# Mutating a minibinder against a DUF3887 domain-containing protein

The target is a DUF3887 domain-containing protein from Weeksellaceae.

Target sequence: MKQLLVFVFITMFGAFTFAQSQEALGRECIYHLFQKQDYKKVTSYFSEDFKKKLPEDKLAQTDQLLQALGEYKGIVEVNKDDKELYYYYVRFENQSMDVVIGFDKDNKISGLALKSEHKEFKSKK

Starting binder: MKKKKFGFKFYIYNKKTKKLTPLDGFFDLDDDEAIKEGKEEAEYLLKKMPNSKDLIPIPVFSF

Backbone model:
């Protein structure tokens, strides 16, 4: 009985670790996109279908966007909406942006959008 | 109401003020030809503005 409970907890910890990877994958994608400008690495996070929509040569248009935004400074906050979209509030030298990331069932990025308007999330008690 | 489409949306960058703002109505730019035509149309629209020399259209991905 005790040995079975320990086995279940180890399995649950392993599953929990994999479930947390979406937020971390989005943070890594944002880092490689805006700090490193390593567009090949960025597309490695994408689903196959999303790669067709946003290949690395189209991602390279980010170079012009970074000229406008200035140096990447980091992620101020992250929120998840009721549609399972991750909203990263990203600070740049000249302006902040919302970076919205969606994932598919295989934890590949299936959506990526930049928005100048910041979405406010309500605190519910 | 028509469904919102995805792809690229052009933003207006003002080089003088360093402000980046959205340019409405430029979704569904999901291939190279559509992006090129969208850029040309955006440049045409911005050219009519009194401070047009300071304005740059910048494609921003939206999904």
């Amino acid at each position: 009985m005790k040995q079975l409970l320990v086995f279940v907890f180890i399995t649950m910890f392993g599953a929990f670790t994999f479930a947390q990877s979406q937020e971390a994958l989005g943070r890594e994608c944002i880092y490689h996109l805006f700090q490193k400008q390593d567009y090949k690495k960025v597309t490695s996070y994408f689903s196959e279908d999303f790669k067709k929509k946003l290949p690395e040569d189209k991602l390279a248009q980010t170079d012009q966007l970074l000229q406008a935004l200035g140096e990447y400074k980091g992620i101020v906050e992250v929120n998840k909406d009721d549609k399972e979209l991750y909203y990263y509030y990203v600070r740049f030298e000249n302006q902040s942006m919302d970076v919205v990331i969606g994932f598919d069932k295989d934890n590949k990025i299936s959506g990526l959008a930049l928005k100048s308007e910041h979405k406010e999330f309500k605190s519910k008690k | 109401m028509k469904k919102k489409k995805f792809g690229f949306k052009f933003y207006i960058y003002n080089k003088k003020t360093k402000k980046l703002t959205p340019l409405d109505g430029f979704f569904d730019l999901d291939d190279d030809e559509a992006i090129k035509e969208g850029k040309e149309e955006a440049e045409y629209l911005l050219k009519k503005m009194p401070n047009s020399k300071d304005l740059i259209p910048i494609p921003v991905f939206s999904f």

All structures and binding changes described here are computed predictions, not measurements.

## 1. E37I/F63P

The binder's helical Glu37 has no steady contact, while its C-terminal Phe63 rests on target Phe50 and Gly111. Predicted affinity decreases relative to the starting design, which remains the working design. No reliable pose emerges, possibly because proline removes both an aromatic ring and a backbone NH.

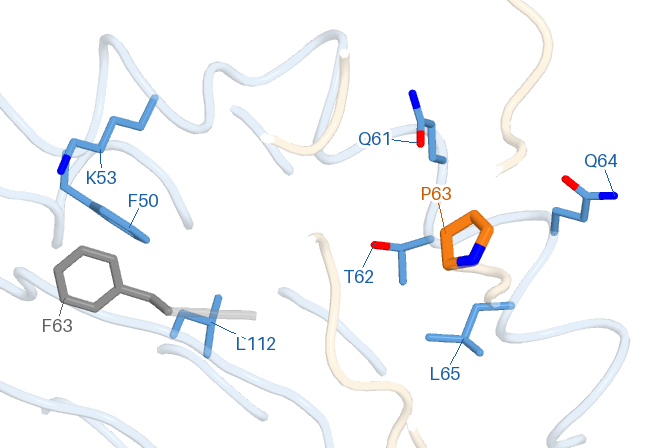
F63P laid onto the earlier pose near target Phe50 and Leu112, with the old side chain gray, the new one orange and target residues blue. The close-ups each come from a single predicted structure, whose polar contacts are dashed; the text counts only contacts that most of the models share.

## 2. Y11R/F61V/F63L

Binder strand residue Tyr11 hydrogen-bonds to the backbone of target Leu114 and Ser116. Phe61, in the third strand, lies against target Leu54, Leu59, Leu112 and Leu114, and Phe63 against Phe50 and Gly111. The modelled hold loosens. Placement is uncertain, and losing three interface aromatics at once may be responsible.

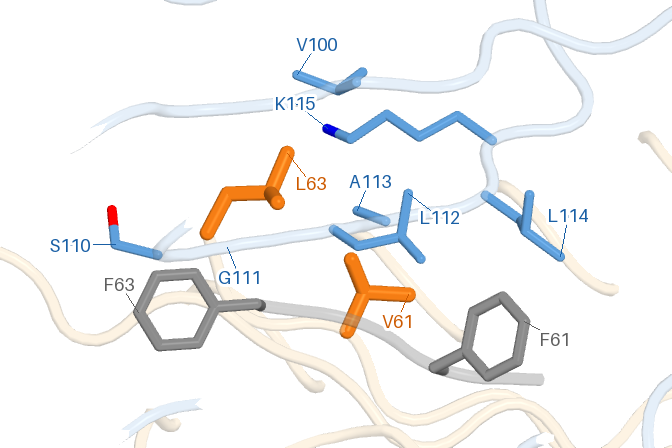
F63L and F61V beside target Val100, Leu112 and Leu114.

## 3. K18D/P59K

Two binder strand residues change: Lys18 grazes target Asn94 and Gln95, and Pro59 grazes Gln61 and Gln64. The variant shows poorer predicted binding. It has no dependable pose, which such marginal contacts do not explain.

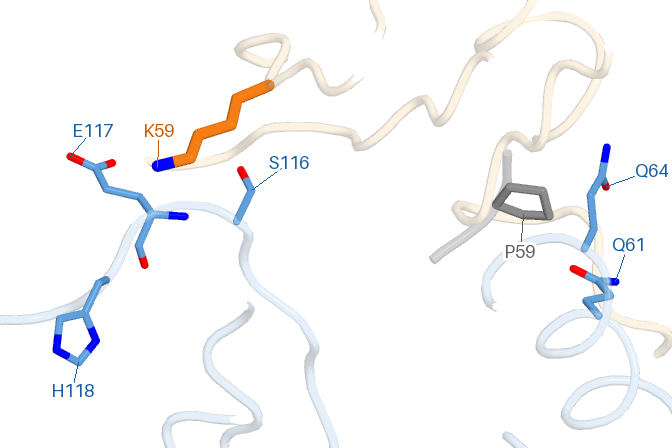
P59K laid onto the earlier pose near target Gln61 and Gln64.

## 4. E37I/P59I/F63P

Binder Glu37 lacks a steady partner, Pro59 skims target Gln61 and Gln64, and Phe63 meets Phe50 and Gly111. Computed affinity falls. The pose stays unresolved, as in candidate 1, suggesting that Pro59's replacement cannot rescue the shared mutations.

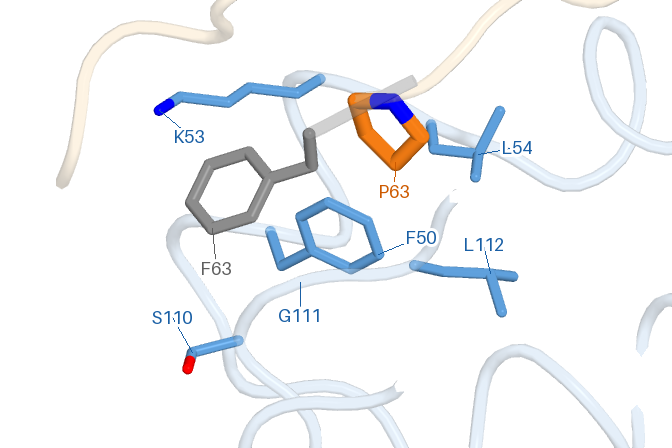
F63P laid onto the earlier pose near target Phe50 and Gly111.

## 5. Y13D/S62M

In the binder's strands, Tyr13 leans on target Ala68 and Ser62 brushes Leu112 and Ala113. The predicted grip is looser. The binder cannot be placed with confidence, perhaps because charged aspartate is a poor partner for alanine's methyl group.

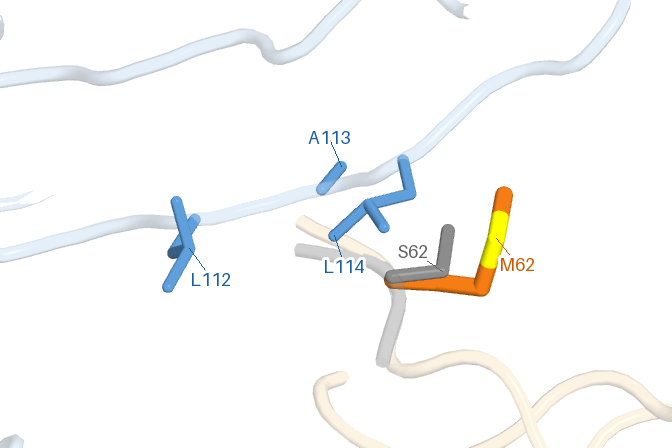
S62M beside target Leu112, Ala113 and Leu114.

## 6. L20I/D32Q/I35S

Binder strand residue Leu20 contacts target Leu69 and Met97, and its backbone hydrogen-bonds to Gln95. On the binder's helix, Asp32 forms a salt bridge with target Lys58, which Ile35 just reaches. Modelled binding is poorer. The pose is uncertain, and the lost charge or altered side-chain branching could contribute.

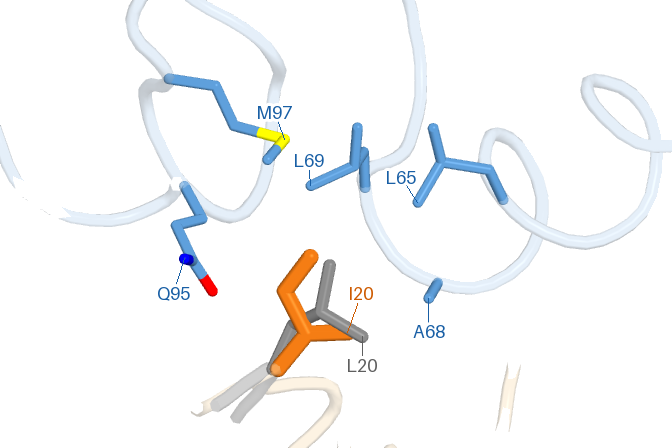
L20I near target Leu69, Gln95 and Met97.

## 7. F8S/D32W/I56Q

Binder strand residue Phe8 lies against target Lys58, Asp32 pairs with its charge, and Ile56, in the third strand, grazes target Gln64. Predicted affinity decreases, so the starting sequence remains the working design. No trustworthy pose results, plausibly because the lysine loses both its nonpolar and its charged partner.

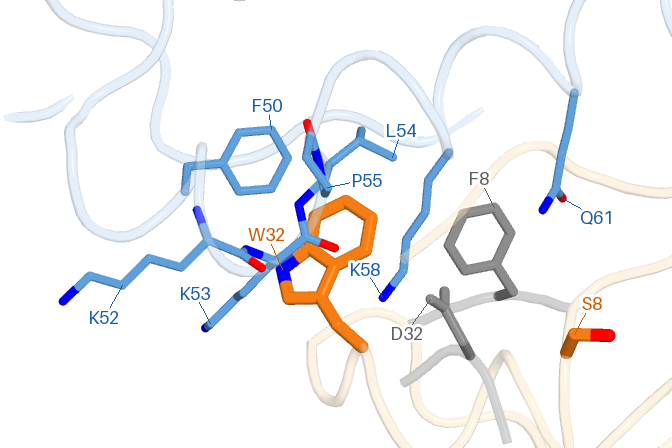
D32W and F8S laid onto the earlier pose near target Leu54 and Lys58.

## 8. K4L/Y13F/L29A

Binder loop residues Lys4 and Leu29 have no steady contacts, and Tyr13 rests on target Ala68. The predicted hold becomes much tighter, making this the working design.

Leu4 now packs against target Leu85, Phe13 keeps the Ala68 contact, and Ala29's backbone hydrogen-bonds to Lys58. Binder Lys18 also settles against target Asn94, and Leu20 against Ala68 and Gln95. The added hydrophobic contact and hydrogen bond probably help, though no mutation can be credited separately.

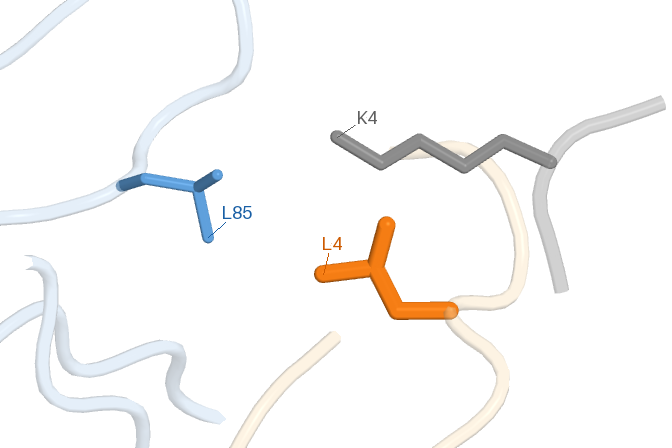
K4L beside target Leu85, with the old binder laid onto the new pose.

## 9. Y11H/V60Y/F63G

Binder Tyr11 contacts target Ser116 and hydrogen-bonds to its backbone, while strand residue Val60 touches Leu65 and Leu114. Phe63 now sits among target Leu85, Val100, Gly111, Leu112 and Ala113, with a backbone hydrogen bond to Lys115. The variant shows far poorer predicted binding. Its placement is unreliable; glycine would leave that nonpolar patch uncovered, and tyrosine may crowd the leucines.

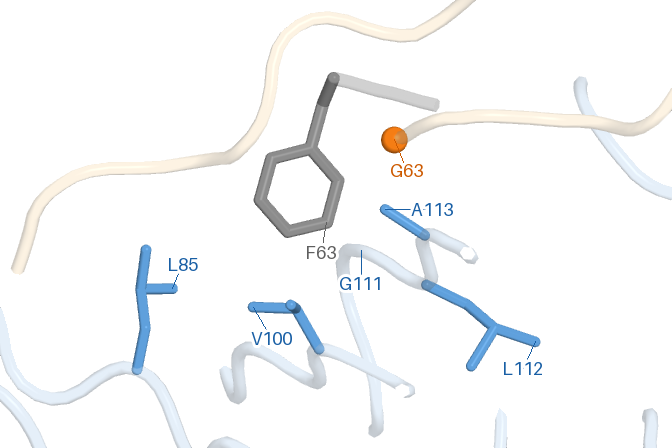
F63G beside target Leu85, Val100 and Leu112.

## 10. F6V/V60A

Binder loop residue Phe6 covers target Phe50, Lys53 and Leu54, and Val60 contacts Leu65 and Leu114. Computed affinity drops sharply. No convincing pose remains, perhaps because two hydrophobic contacts are trimmed together.

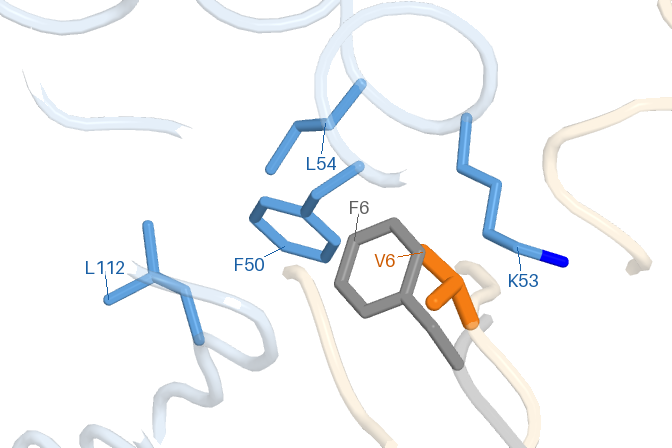
F6V near target Phe50, Lys53 and Leu54.

## 11. Y11N/K18S/V60M

Binder Tyr11 engages target Ser116, Lys18 rests on Asn94, and Val60 meets Leu65 and Leu114. The modelled hold is much looser. The pose is undetermined; asparagine may be too short to reach tyrosine's partner, and methionine may fit less neatly than valine.

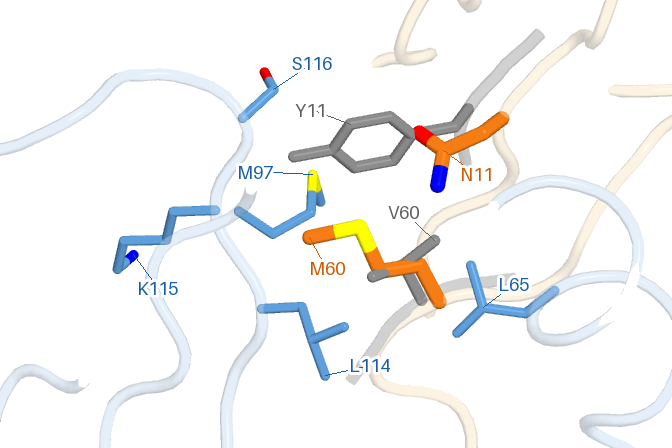
V60M and Y11N laid onto the earlier pose near target Leu65, Leu114 and Ser116.

## 12. F13Y/F27Y/F63I

Binder Phe13 touches target Ala68, loop residue Phe27 has no steady partner, and Phe63 occupies the patch around target Val100. The variant shows better predicted binding and becomes the working design.

The restored Tyr13 keeps Ala68, and Tyr27 makes no steady contact. Ile63 retains all of phenylalanine's packing partners, though not the backbone bond to target Lys115. Branched isoleucine may suit this aliphatic surface, but the contacts do not explain the gain.

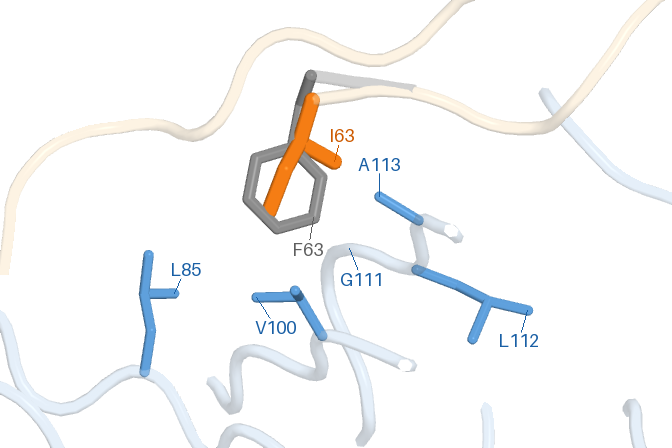
F63I among target Leu85, Val100, Gly111, Leu112 and Ala113.

## 13. D28E/L46I

Neither Asp28, in a binder loop, nor Leu46, in its helix, steadily touches the target. Predicted affinity increases, and both mutations join the working design. The new residues also lack steady contacts, and binder Asp30 loses a salt bridge to target Lys53, so the interface offers no evident explanation.

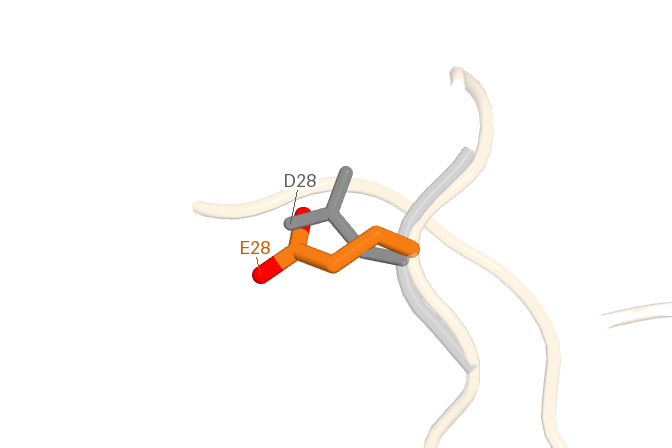
D28E, with no target residue close enough to be drawn.

## 14. K3V/I58M/S62T

Binder loop residue Lys3 has no steady contact, strand residue Ile58 lies against target Gln64 and Leu65, and Ser62 skims Leu112 and Ala113. The computed grip weakens greatly. Placement becomes uncertain, possibly because flexible methionine supports the strand and its packing less well than isoleucine.

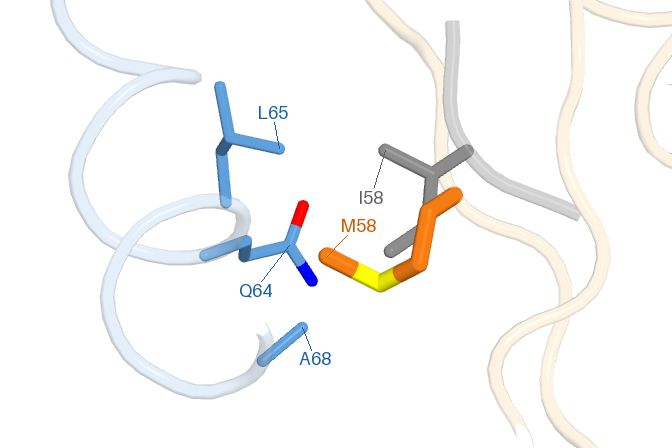
I58M near target Gln64, Leu65 and Ala68.

## 15. F6M/K18F/P57E

Binder Phe6 covers target Phe50, Lys53 and Leu54, Lys18 meets Asn94, and strand residue Pro57 grazes Gln64. Predicted binding is far poorer. There is no reliable pose to inspect, but losing the ring beside target Phe50 may contribute.

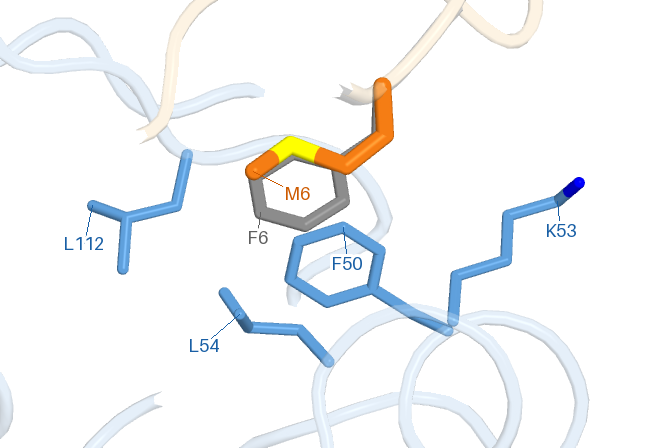
F6M near target Phe50, Lys53 and Leu54.

## 16. K3N/F6L/D32E

Binder Lys3 lacks a steady partner, Phe6 occupies the site by target Phe50, and Asp32 now only brushes Lys58. Modelled affinity decreases steeply. The pose is again unresolved, and leucine may be an inadequate substitute for the flat ring.

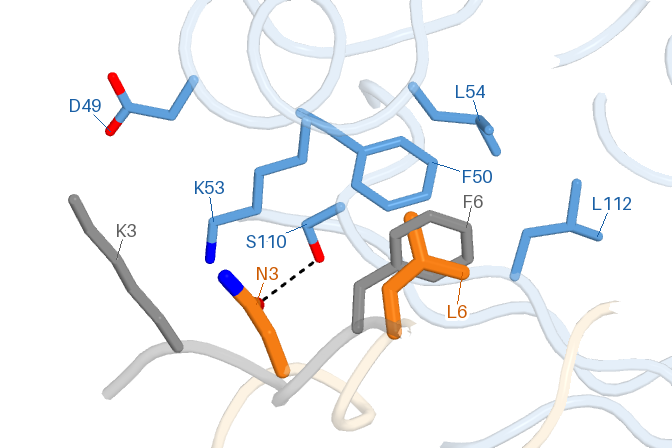
F6L and K3N near target Phe50, Lys53 and Leu54.

## 17. F6A/I56L/F61M

Binder Phe6 covers target Phe50, Lys53 and Leu54, and Ile56 grazes Gln64. Phe61 contacts target Leu54, Leu59, Thr62, Leu112 and Leu114, also bonding backbone to backbone with Leu114. The predicted hold is looser, and the working design stands.

Ala6 loses target Leu54, Leu56 has no steady contact, and Met61 keeps the backbone bond and leucines but loses Thr62. Binder Leu4 gains target Gly111 and Phe8 gains Leu54, while Ile63 loses Leu85 and Gly111. Reduced packing probably accounts for the decline. Yet tiny Ala6 accompanies a smaller loss than valine, methionine or leucine did, so the companion mutations likely matter too.

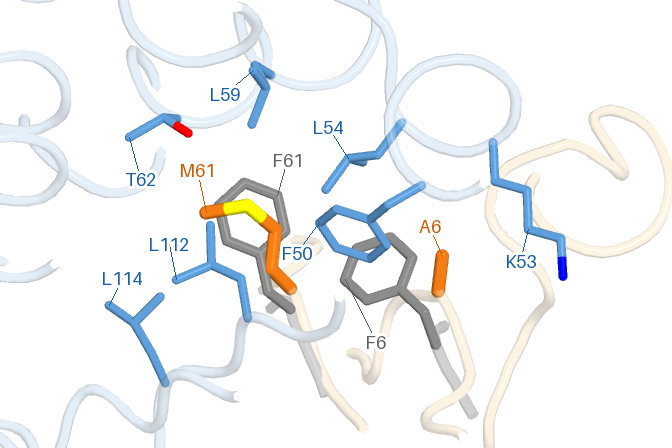
F61M and F6A near target Phe50, Leu54, Thr62 and Leu114.

## What the target wants

Candidate 13 is the best design, with a confidently modelled interface and far stronger predicted binding than the start. It carries K4L/F27Y/D28E/L29A/L46I/F63I.

Final binder: MKKLKFGFKFYIYNKKTKKLTPLDGFYEADDDEAIKEGKEEAEYLIKKMPNSKDLIPIPVFSI

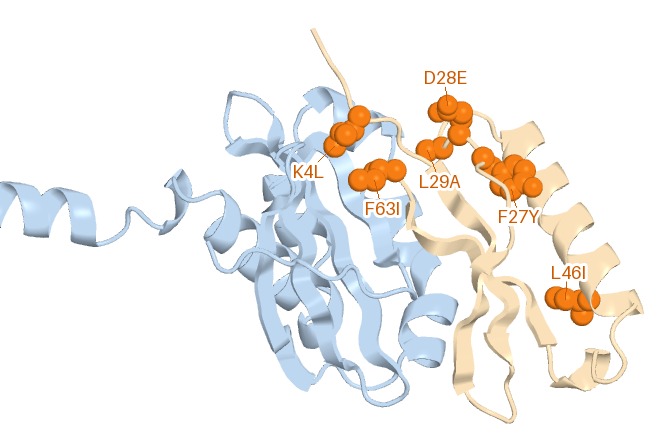
The final complex, with the target pale blue, the binder pale orange and side chains that differ from the start as orange spheres.

The predictions favor broad hydrophobic coverage. Binder Phe61 sits among the target's leucines and pairs its backbone with Leu114, while branched Ile58 and Val60 cover target Leu65. Aliphatic Leu4 and Ile63 meet the patch around target Leu85. Aromatic Phe6 lies against target Phe50, and Phe8 against Lys58. Either aromatic tried at binder position 13 suits target Ala68, with binder Leu20 packing alongside.

The modelled hydrogen bonds largely involve backbones: binder Tyr11 reaches the main chain of target Leu114 and Ser116, and the main chains of binder Leu20 and Ala29 engage target Gln95 and Lys58, respectively.

The predictions disfavor variants that replace binder Phe6, Tyr11, Val60 or Phe61, put aspartate at position 13, or put glycine or proline at position 63. Because every candidate combines mutations, these single-position preferences remain inferences.